Nanobody edits against a MerR family transcriptional regulator

The target is a MerR family transcriptional regulator from Pseudomonadota.

Target sequence: MQTDITLSFEEIVRIGQCRREWLLELIEEDIISIEGRPEQAQFSGFQLARVRRAARISRDFDAGIPALGLIMRLLDEVEELRKPRPQADAAETV

Starting nanobody (both chains are numbered sequentially as shown): AVQLQASGGGFVQPGGSLRLSCAASGFTSDLSAAGWFRQAPGKEREFVSAILWDIGRTYYADSVKGRFTISRDNSKNTVYLQMNSLRAEDTATYYCARIYEYSSPGVGDPSDYDVWGQGTQVTVSS

Predicted structure:
Amino acid sequence: MQTDITLSFEEIVRIGQCRREWLLELIEEDIISIEGRPEQAQFSGFQLARVRRAARISRDFDAGIPALGLIMRLLDEVEELRKPRPQADAAETV
Amino acid sequence: AVQLQASGGGFVQPGGSLRLSCAASGFTSDLSAAGWFRQAPGKEREFVSAILWDIGRTYYADSVKGRFTISRDNSKNTVYLQMNSLRAEDTATYYCARIYEYSSPGVGDPSDYDVWGQGTQVTVSS
Repeated sequence: MQTDITLSFEEIVRIGQCRREWLLELIEEDIISIEGRPEQAQFSGFQLARVRRAARISRDFDAGIPALGLIMRLLDEVEELRKPRPQADAAETV
Repeated sequence: AVQLQASGGGFVQPGGSLRLSCAASGFTSDLSAAGWFRQAPGKEREFVSAILWDIGRTYYADSVKGRFTISRDNSKNTVYLQMNSLRAEDTATYYCARIYEYSSPGVGDPSDYDVWGQGTQVTVSS
């Protein structure tokens, strides 16, 4: 049973409801990391989640790409630093 | 807040069919995926099926592939599970769930889902 998400560039643009040019800027600034050319790359669910988070932040804060890149990096660091290790409830944290 | 209401469960004989529905109420923009899980008493909640909302790609557990069909109706904000050729081992409480914000690479783990419905009972017995 395969349940992992693997998306083409066009599929991530469609699901993310974003402009192609904007997504390319995210890739150029390494906010979204890929292998090879964008039009031939495969995108994971993590990358889709990053695209959707970036879009929300851009919209909510009216942030341009440089600010968005900083915000995303800081959020990654905060998430890594703040979370304790225990997985107490299987229904919420499995 | 989004609330999910699953319906369509009931009692059916082996070989029979049921159609489950799961409608969302509340604000629902940016829906990413919808799924169905099931849990029999004393057992772990297990993946049944999922659909990526915008592109319609579907996923099925091996035990239901070919017998169950997931579908969606965008205008009603509703996901369906058509269950055919039902067997005794399909007896369970069926839960619908949705992903609004992806936090993992897949759709098959309950922890992938951020909103859950109450469940609807499906009983298959002769």

No experiment stands behind the structures or outcomes here; all are computed predictions.

Step 1. Does the starting binder tolerate S103->I + G108->F without loss of predicted affinity?

Prediction: No, affinity is lost. The small original residues, both in CDR3, only graze the target, S103 at target F46 and A49, and G108 at target T3. The variant has no reliably modelled pose, so crowding is only a guess, and neither edit can be blamed alone. The start remains the working design.

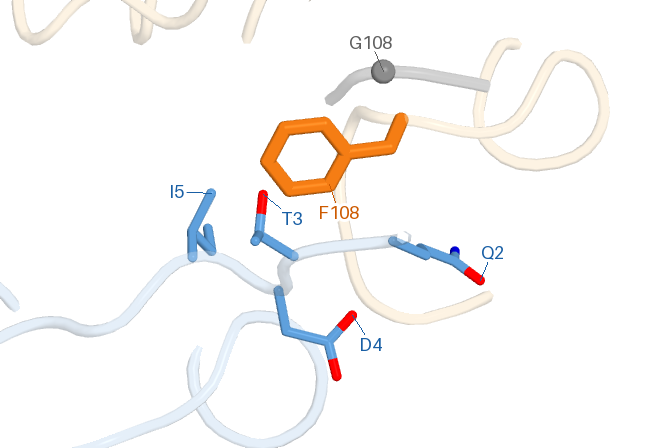
The binder's G108->F is shown near target Q2, T3, D4 and I5, with the old side chain gray, the new one orange and target residues blue. Here and below, any dashes link polar atoms that lie close in one sampled model; the description keeps to bonds found in a majority of the models.

Step 2. True or false: would Y102->L + P105->I outperform the working design in modelled binding?

Prediction: True, it would outperform it. In CDR3, Y102 rests against target I5, L48 and A49, while the smaller L102 keeps target L48. Like the proline, I105 lies against target F46 and shares a backbone hydrogen bond with target I5. Binder S32 loses its hydrogen bond to target R52. These contacts do not explain the gain, and neither edit is isolated. Both enter the working design.

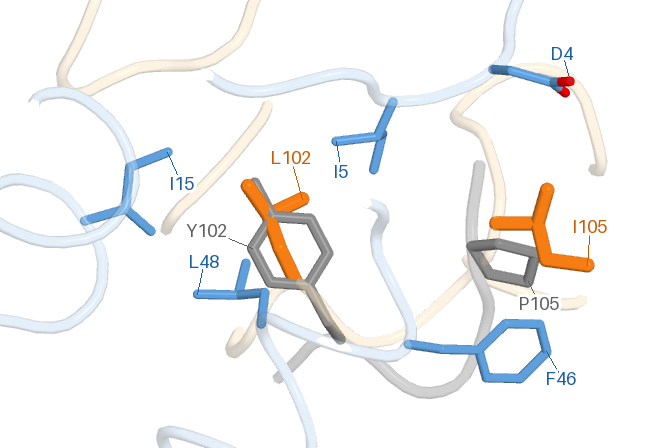
Y102->L + P105->I is shown near target I5, F46 and L48, with the old binder laid onto the new pose.

Step 3. Is predicted binding increased, decreased or unchanged by S104->M + V107->T?

Prediction: Greatly decreased. In CDR3, S104 brushes target I5 and G45, while V107 packs against target T3 and I5 and pairs its backbone with that of T3. The variant cannot be placed with confidence. Methionine adds bulk and threonine puts a hydroxyl where a methyl sits; either could be responsible. Neither is kept.

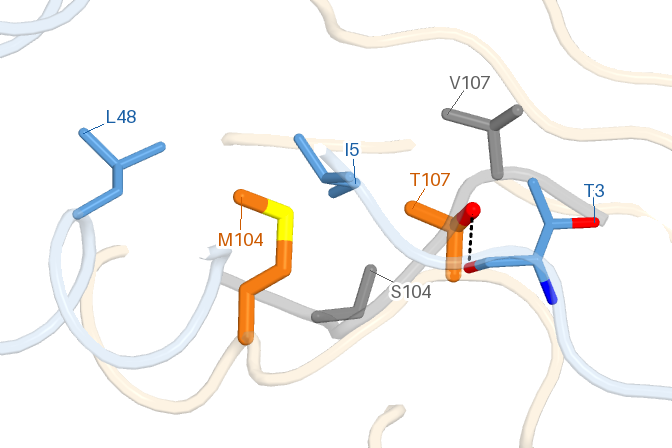
S104->M + V107->T is shown near target T3, I5 and L48.

Step 4. Does the I55->T variant gain or lose predicted affinity?

Prediction: It loses a great deal. I55, in CDR2, lies against E11, R14 and I15 on a target helix. Even charged residues offer carbon stems for packing, and the shorter, polar threonine probably covers them poorly, though no dependable pose shows this. I55 stays.

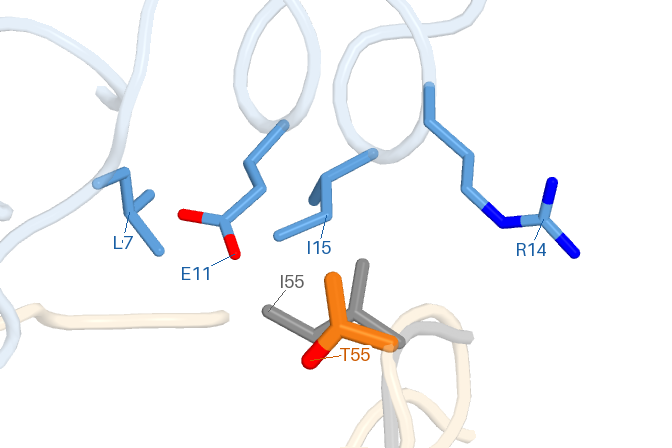
I55->T is shown near target E11, R14 and I15, with the variant laid onto the earlier design's pose.

Step 5. Is S104->Q + G106->F tolerated without loss of predicted affinity?

Prediction: No, affinity falls steeply. In CDR3, S104 skims target I5 and G45, and G106 skims target T3, D4 and I5. The variant's placement is uncertain. The loop may need small residues or glycine's flexibility here, but the two effects cannot be separated. Both edits are dropped.

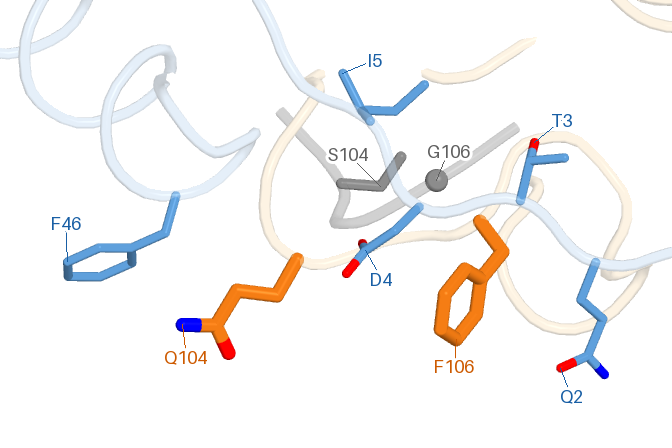
S104->Q + G106->F is shown near target T3, D4, I5 and F46.

Step 6. True or false: would Y59->H outperform the working design in modelled binding?

Prediction: False, it would underperform badly. Y59, in CDR2, leans on T3 in the target's N-terminal loop. Histidine yields no trustworthy pose; its smaller, more polar ring may offer that loop too little surface. Y59 stays.

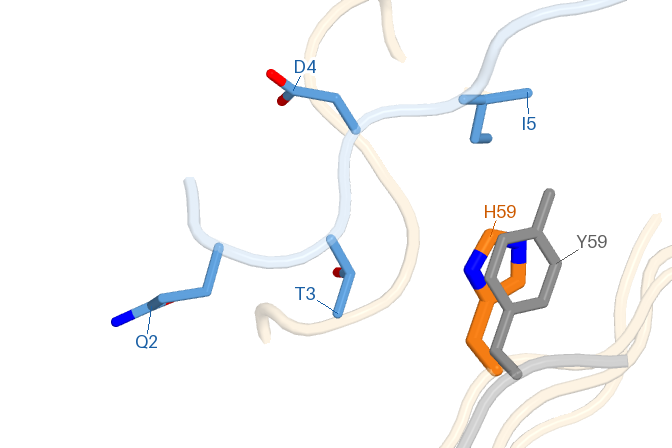
Y59->H is shown near target Q2, T3, D4 and I5.

Step 7. Is predicted binding increased, decreased or unchanged by L52->I + G106->I?

Prediction: Sharply decreased. Binder L52, in CDR2, only just reaches target L7, and G106 lightly meets target T3, D4 and I5. The variant settles into no clear arrangement. Isoleucine could restrict a CDR3 backbone that needs glycine, although the CDR2 edit may contribute. Neither is kept.

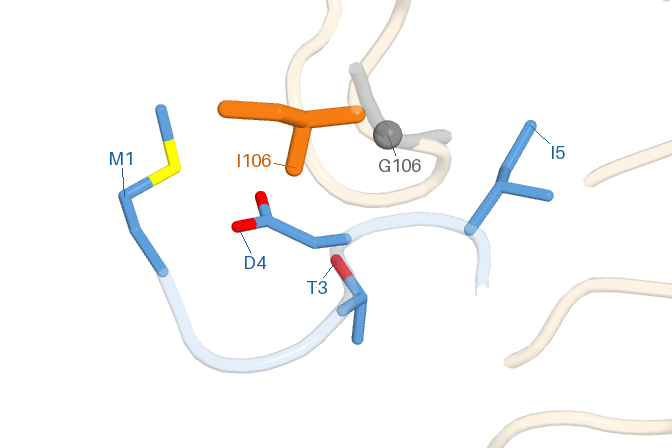
G106->I is shown near target M1, T3, D4 and I5.

Step 8. Does the I105->V variant gain or lose predicted affinity?

Prediction: Neither; affinity is about the same. Valine preserves this CDR3 position's backbone hydrogen bond with target I5 but gives up the packing against target F46. Isoleucine's extra carbon apparently matters little in this setting. The working design keeps I105.

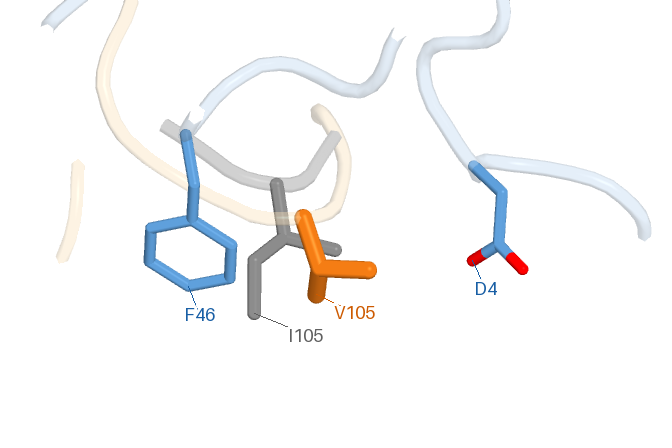
I105->V is shown near target D4 and F46.

Step 9. Is S32->L tolerated without loss of predicted affinity?

Prediction: Yes, and affinity improves greatly. S32, in CDR1, has only a glancing contact with target R52, whereas leucine packs against target L48 and R52. Binder D30 and Y100 also gain backbone hydrogen bonds to target R52, and binder L102 gains packing against target I5. Leucine plausibly fills a nonpolar gap and steadies the arginine. The edit is carried forward.

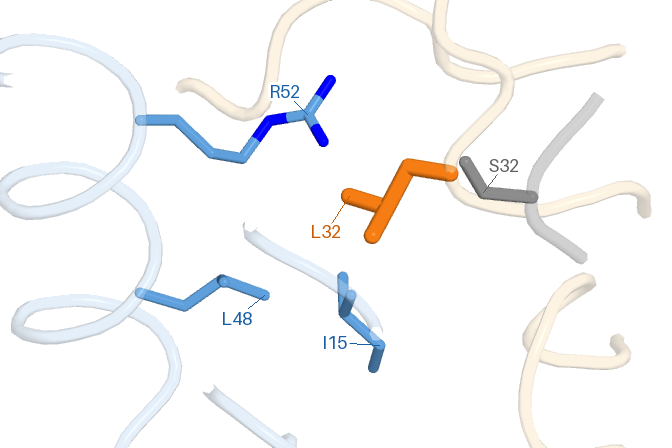
S32->L is shown near target I15, L48 and R52.

Step 10. True or false: would L52->M + G106->N outperform the working design in modelled binding?

Prediction: False, it would underperform. Both original residues make only faint contact. Binder M52 now packs against target I5, and N106 rests on and hydrogen-bonds to target T3, while binder I105 loses packing against target D4. The added contacts do not explain the decline; loop strain from replacing glycine is one possibility, but neither edit is tested alone. Both are dropped.

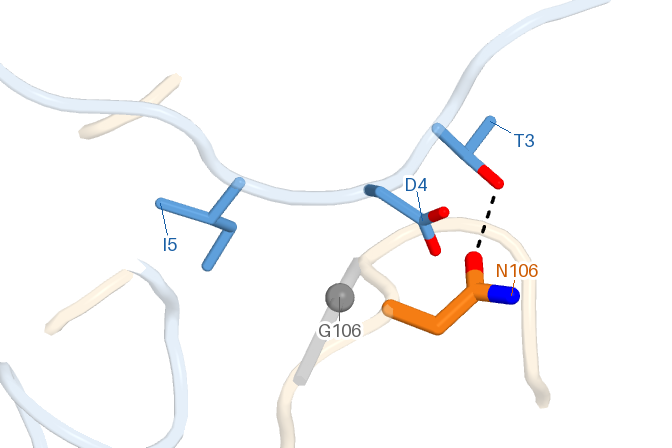
G106->N is shown near target T3, D4 and I5.

Step 11. Is predicted binding increased, decreased or unchanged by V107->L?

Prediction: Decreased. Leucine retains the backbone hydrogen bond with target T3 and the packing against target I5, but no longer packs against T3. The binder's framework residue D62 also loses contact with target M1. Both valine and leucine are nonpolar, so valine's compact shape seems to matter. V107 stays.

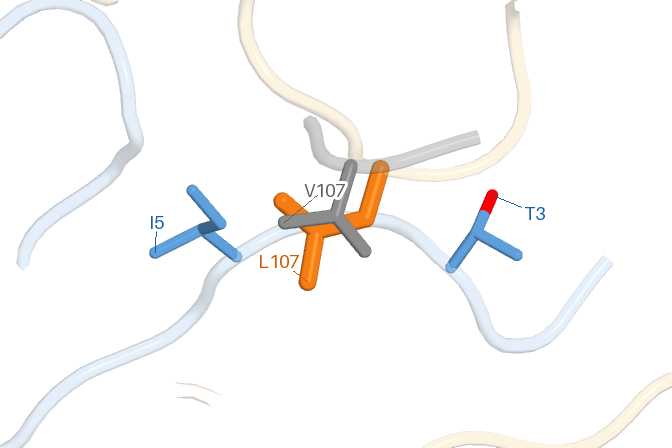
V107->L is shown near target T3 and I5.

Step 12. Does the L32->Y variant gain or lose predicted affinity?

Prediction: It loses heavily. L32 fits against target L48 and R52, while the tyrosine variant cannot be positioned reliably. Together with the serine result, this suggests a space that leucine fills and an aromatic ring overfills. L32 stays.

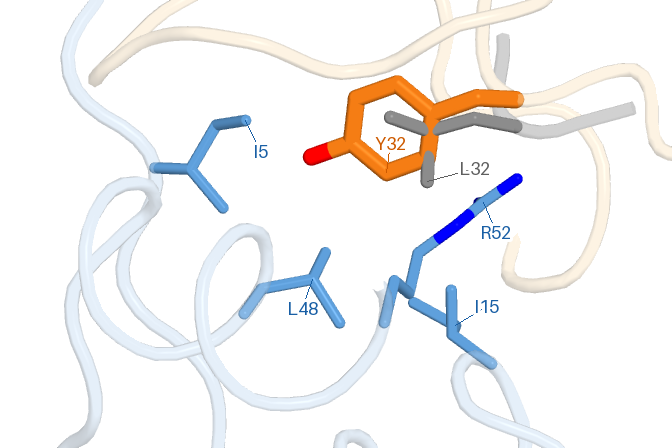
L32->Y is shown near target I5, I15, L48 and R52.

Step 13. Is V107->N tolerated without loss of predicted affinity?

Prediction: No, much affinity is lost. Valine presents a nonpolar surface to target T3 and I5. Asparagine's amide would probably be costly to bury there, although no convincing pose emerges to check this. V107 stays.

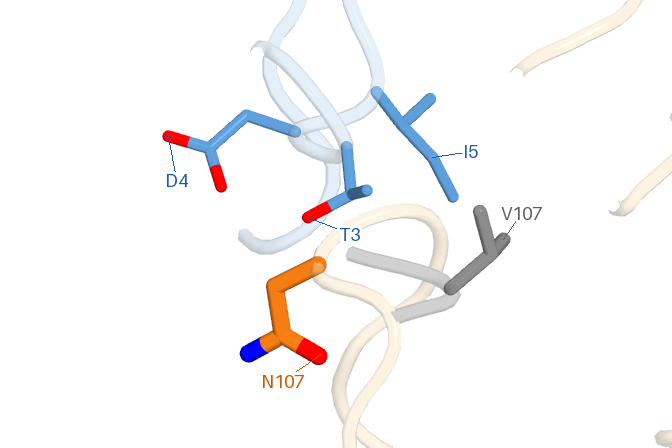
V107->N is shown near target T3, D4 and I5, with the variant laid onto the earlier design's pose.

Step 14. True or false: would E101->S outperform the working design in modelled binding?

Prediction: True, by a wide margin. E101, in CDR3, forms a salt bridge with target R56. Serine instead makes a backbone hydrogen bond to target R52, and binder D30 takes up the bridge to R56. Binder L102 leaves target I5, G45 and L48, packing against target R52 and making a backbone hydrogen bond to target R53. The smaller residue seems to let the loop settle differently along the helix while R56 keeps an acidic partner. The edit is carried forward.

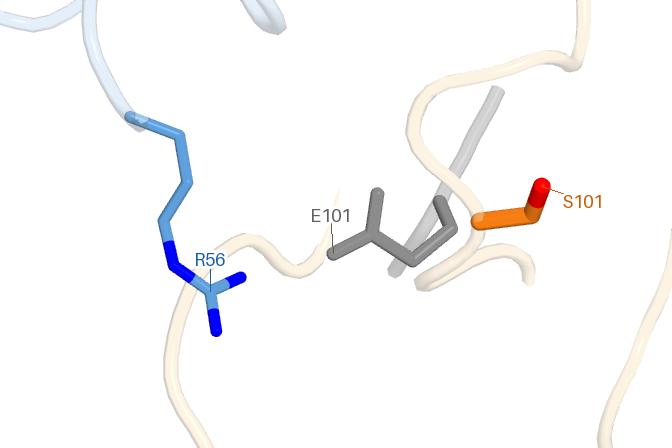
E101->S is shown near target R56.

Step 15. Is predicted binding increased, decreased or unchanged by D54->Y?

Prediction: Decreased. This CDR2 position keeps its backbone hydrogen bond to target R14, but its packing moves from target I15 to Q17. Binder L32 loses target L48, and binder L102 loses its bond to target R53. The large ring may nudge the binder away from those contacts. D54 stays.

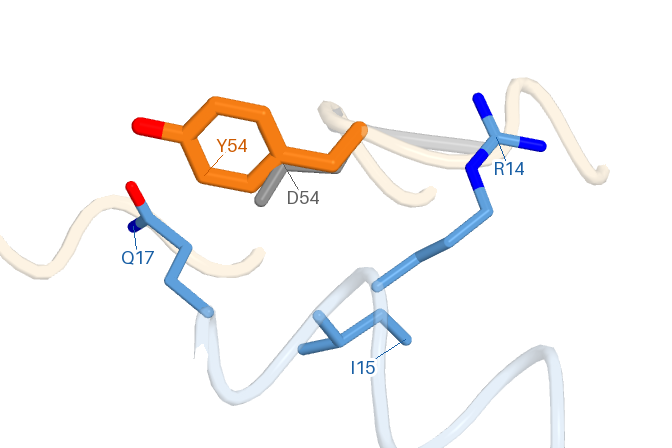
D54->Y is shown near target R14, I15 and Q17.

Step 16. Does the I105->Q variant gain or lose predicted affinity?

Prediction: It loses a great deal. In the working design, I105 now rests on target G45 and F46 without its earlier backbone bond. Glutamine still meets F46 and hydrogen-bonds to its backbone, and backbone pairing returns between binder 105 and target I5, and between binder V107 and target T3. However, binder D30 loses its salt bridges with target R56 and R59, and binder Y100 its bond to target R52. The arginine contacts appear to be worth more than the added bonds. I105 stays.

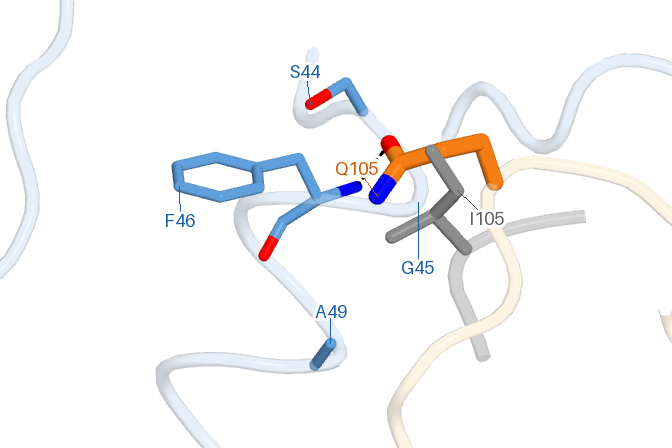
I105->Q is shown near target S44, G45, F46 and A49.

Step 17. Is V107->S tolerated without loss of predicted affinity?

Prediction: No, affinity drops sharply. V107 still lies against target T3 and I5, and serine leaves the pose unresolved. It is probably too small and polar to replace that packing. V107 stays.

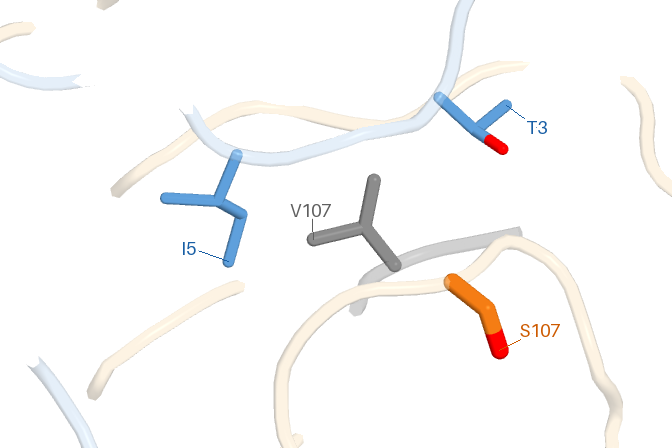
V107->S is shown near target T3 and I5, with the variant laid onto the earlier design's pose.

Step 18. True or false: would I105->F outperform the working design in modelled binding?

Prediction: False, it would fall far short. Phenylalanine keeps target G45 and F46 and adds target A49, but binder L32 loses target L48, and binder L102 loses its bond to target R53. Accommodating the ring may disturb the fit along the helix. I105 stays.

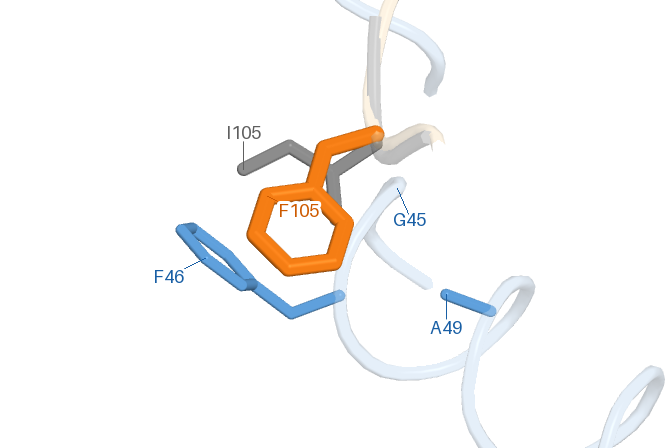
I105->F is shown near target G45, F46 and A49.

Step 19. Is predicted binding increased, decreased or unchanged by P110->L?

Prediction: Essentially unchanged. Neither residue at this CDR3 position makes lasting contact with the target, which fits the neutral outcome. P110 stays.

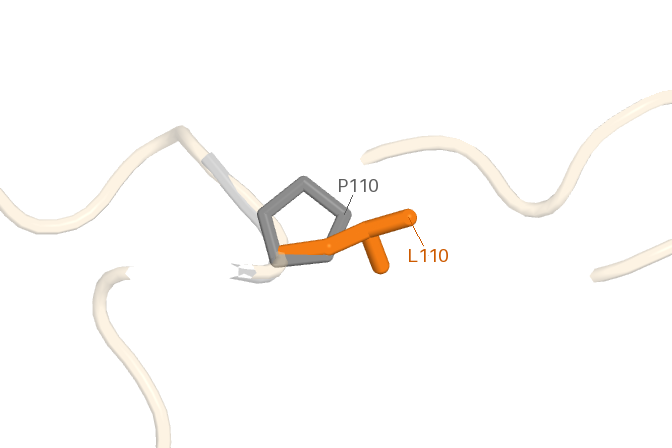
P110->L is shown, with no target residue close enough to draw.

The best design overall is the working design from step 14, carrying S32->L + E101->S + Y102->L + P105->I. It is predicted to bind far better than the start, and its interface is modelled with confidence.

Final sequence: AVQLQASGGGFVQPGGSLRLSCAASGFTSDLLAAGWFRQAPGKEREFVSAILWDIGRTYYADSVKGRFTISRDNSKNTVYLQMNSLRAEDTATYYCARIYSLSSIGVGDPSDYDVWGQGTQVTVSS

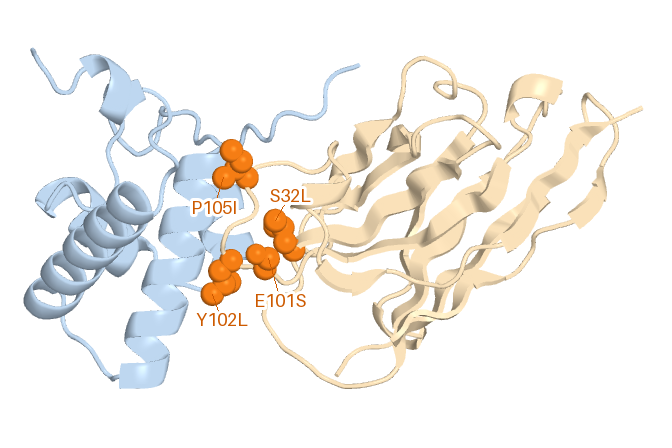
The whole final complex is shown with the target pale blue, the binder pale orange and side chains that differ from the start as orange spheres.

The predictions favor a binder that engages the target's arginine-rich helix with both charge and nonpolar surface. The binder's acidic D30 pairs with target R56 and R59, while binder D30, Y100 and S101 make backbone hydrogen bonds to target R52. Leucine suits binder position 32, against target L48 and R52, and serine does much better than glutamate at 101. Binder L102 lies along target R52, R53 and R56, and a branched aliphatic residue suits binder 105, beside target G45 and F46.

Elsewhere, the predictions favor isoleucine at binder 55, against target E11, R14 and I15, with binder D54 beside it and binder R57 bridging to target E11. The target's N-terminal loop is best met by tyrosine at binder 59 and valine at 107.

The predictions disfavor large rings at binder 32, 54 and 105, polar replacements at 55, 105 and 107, and histidine at 59. Enlarging 103, 104, 106 or 108 also looks unfavorable, although that evidence comes only from paired edits. An added local contact is not enough to raise predicted affinity, and needs weighing against what the rest of the interface gives up.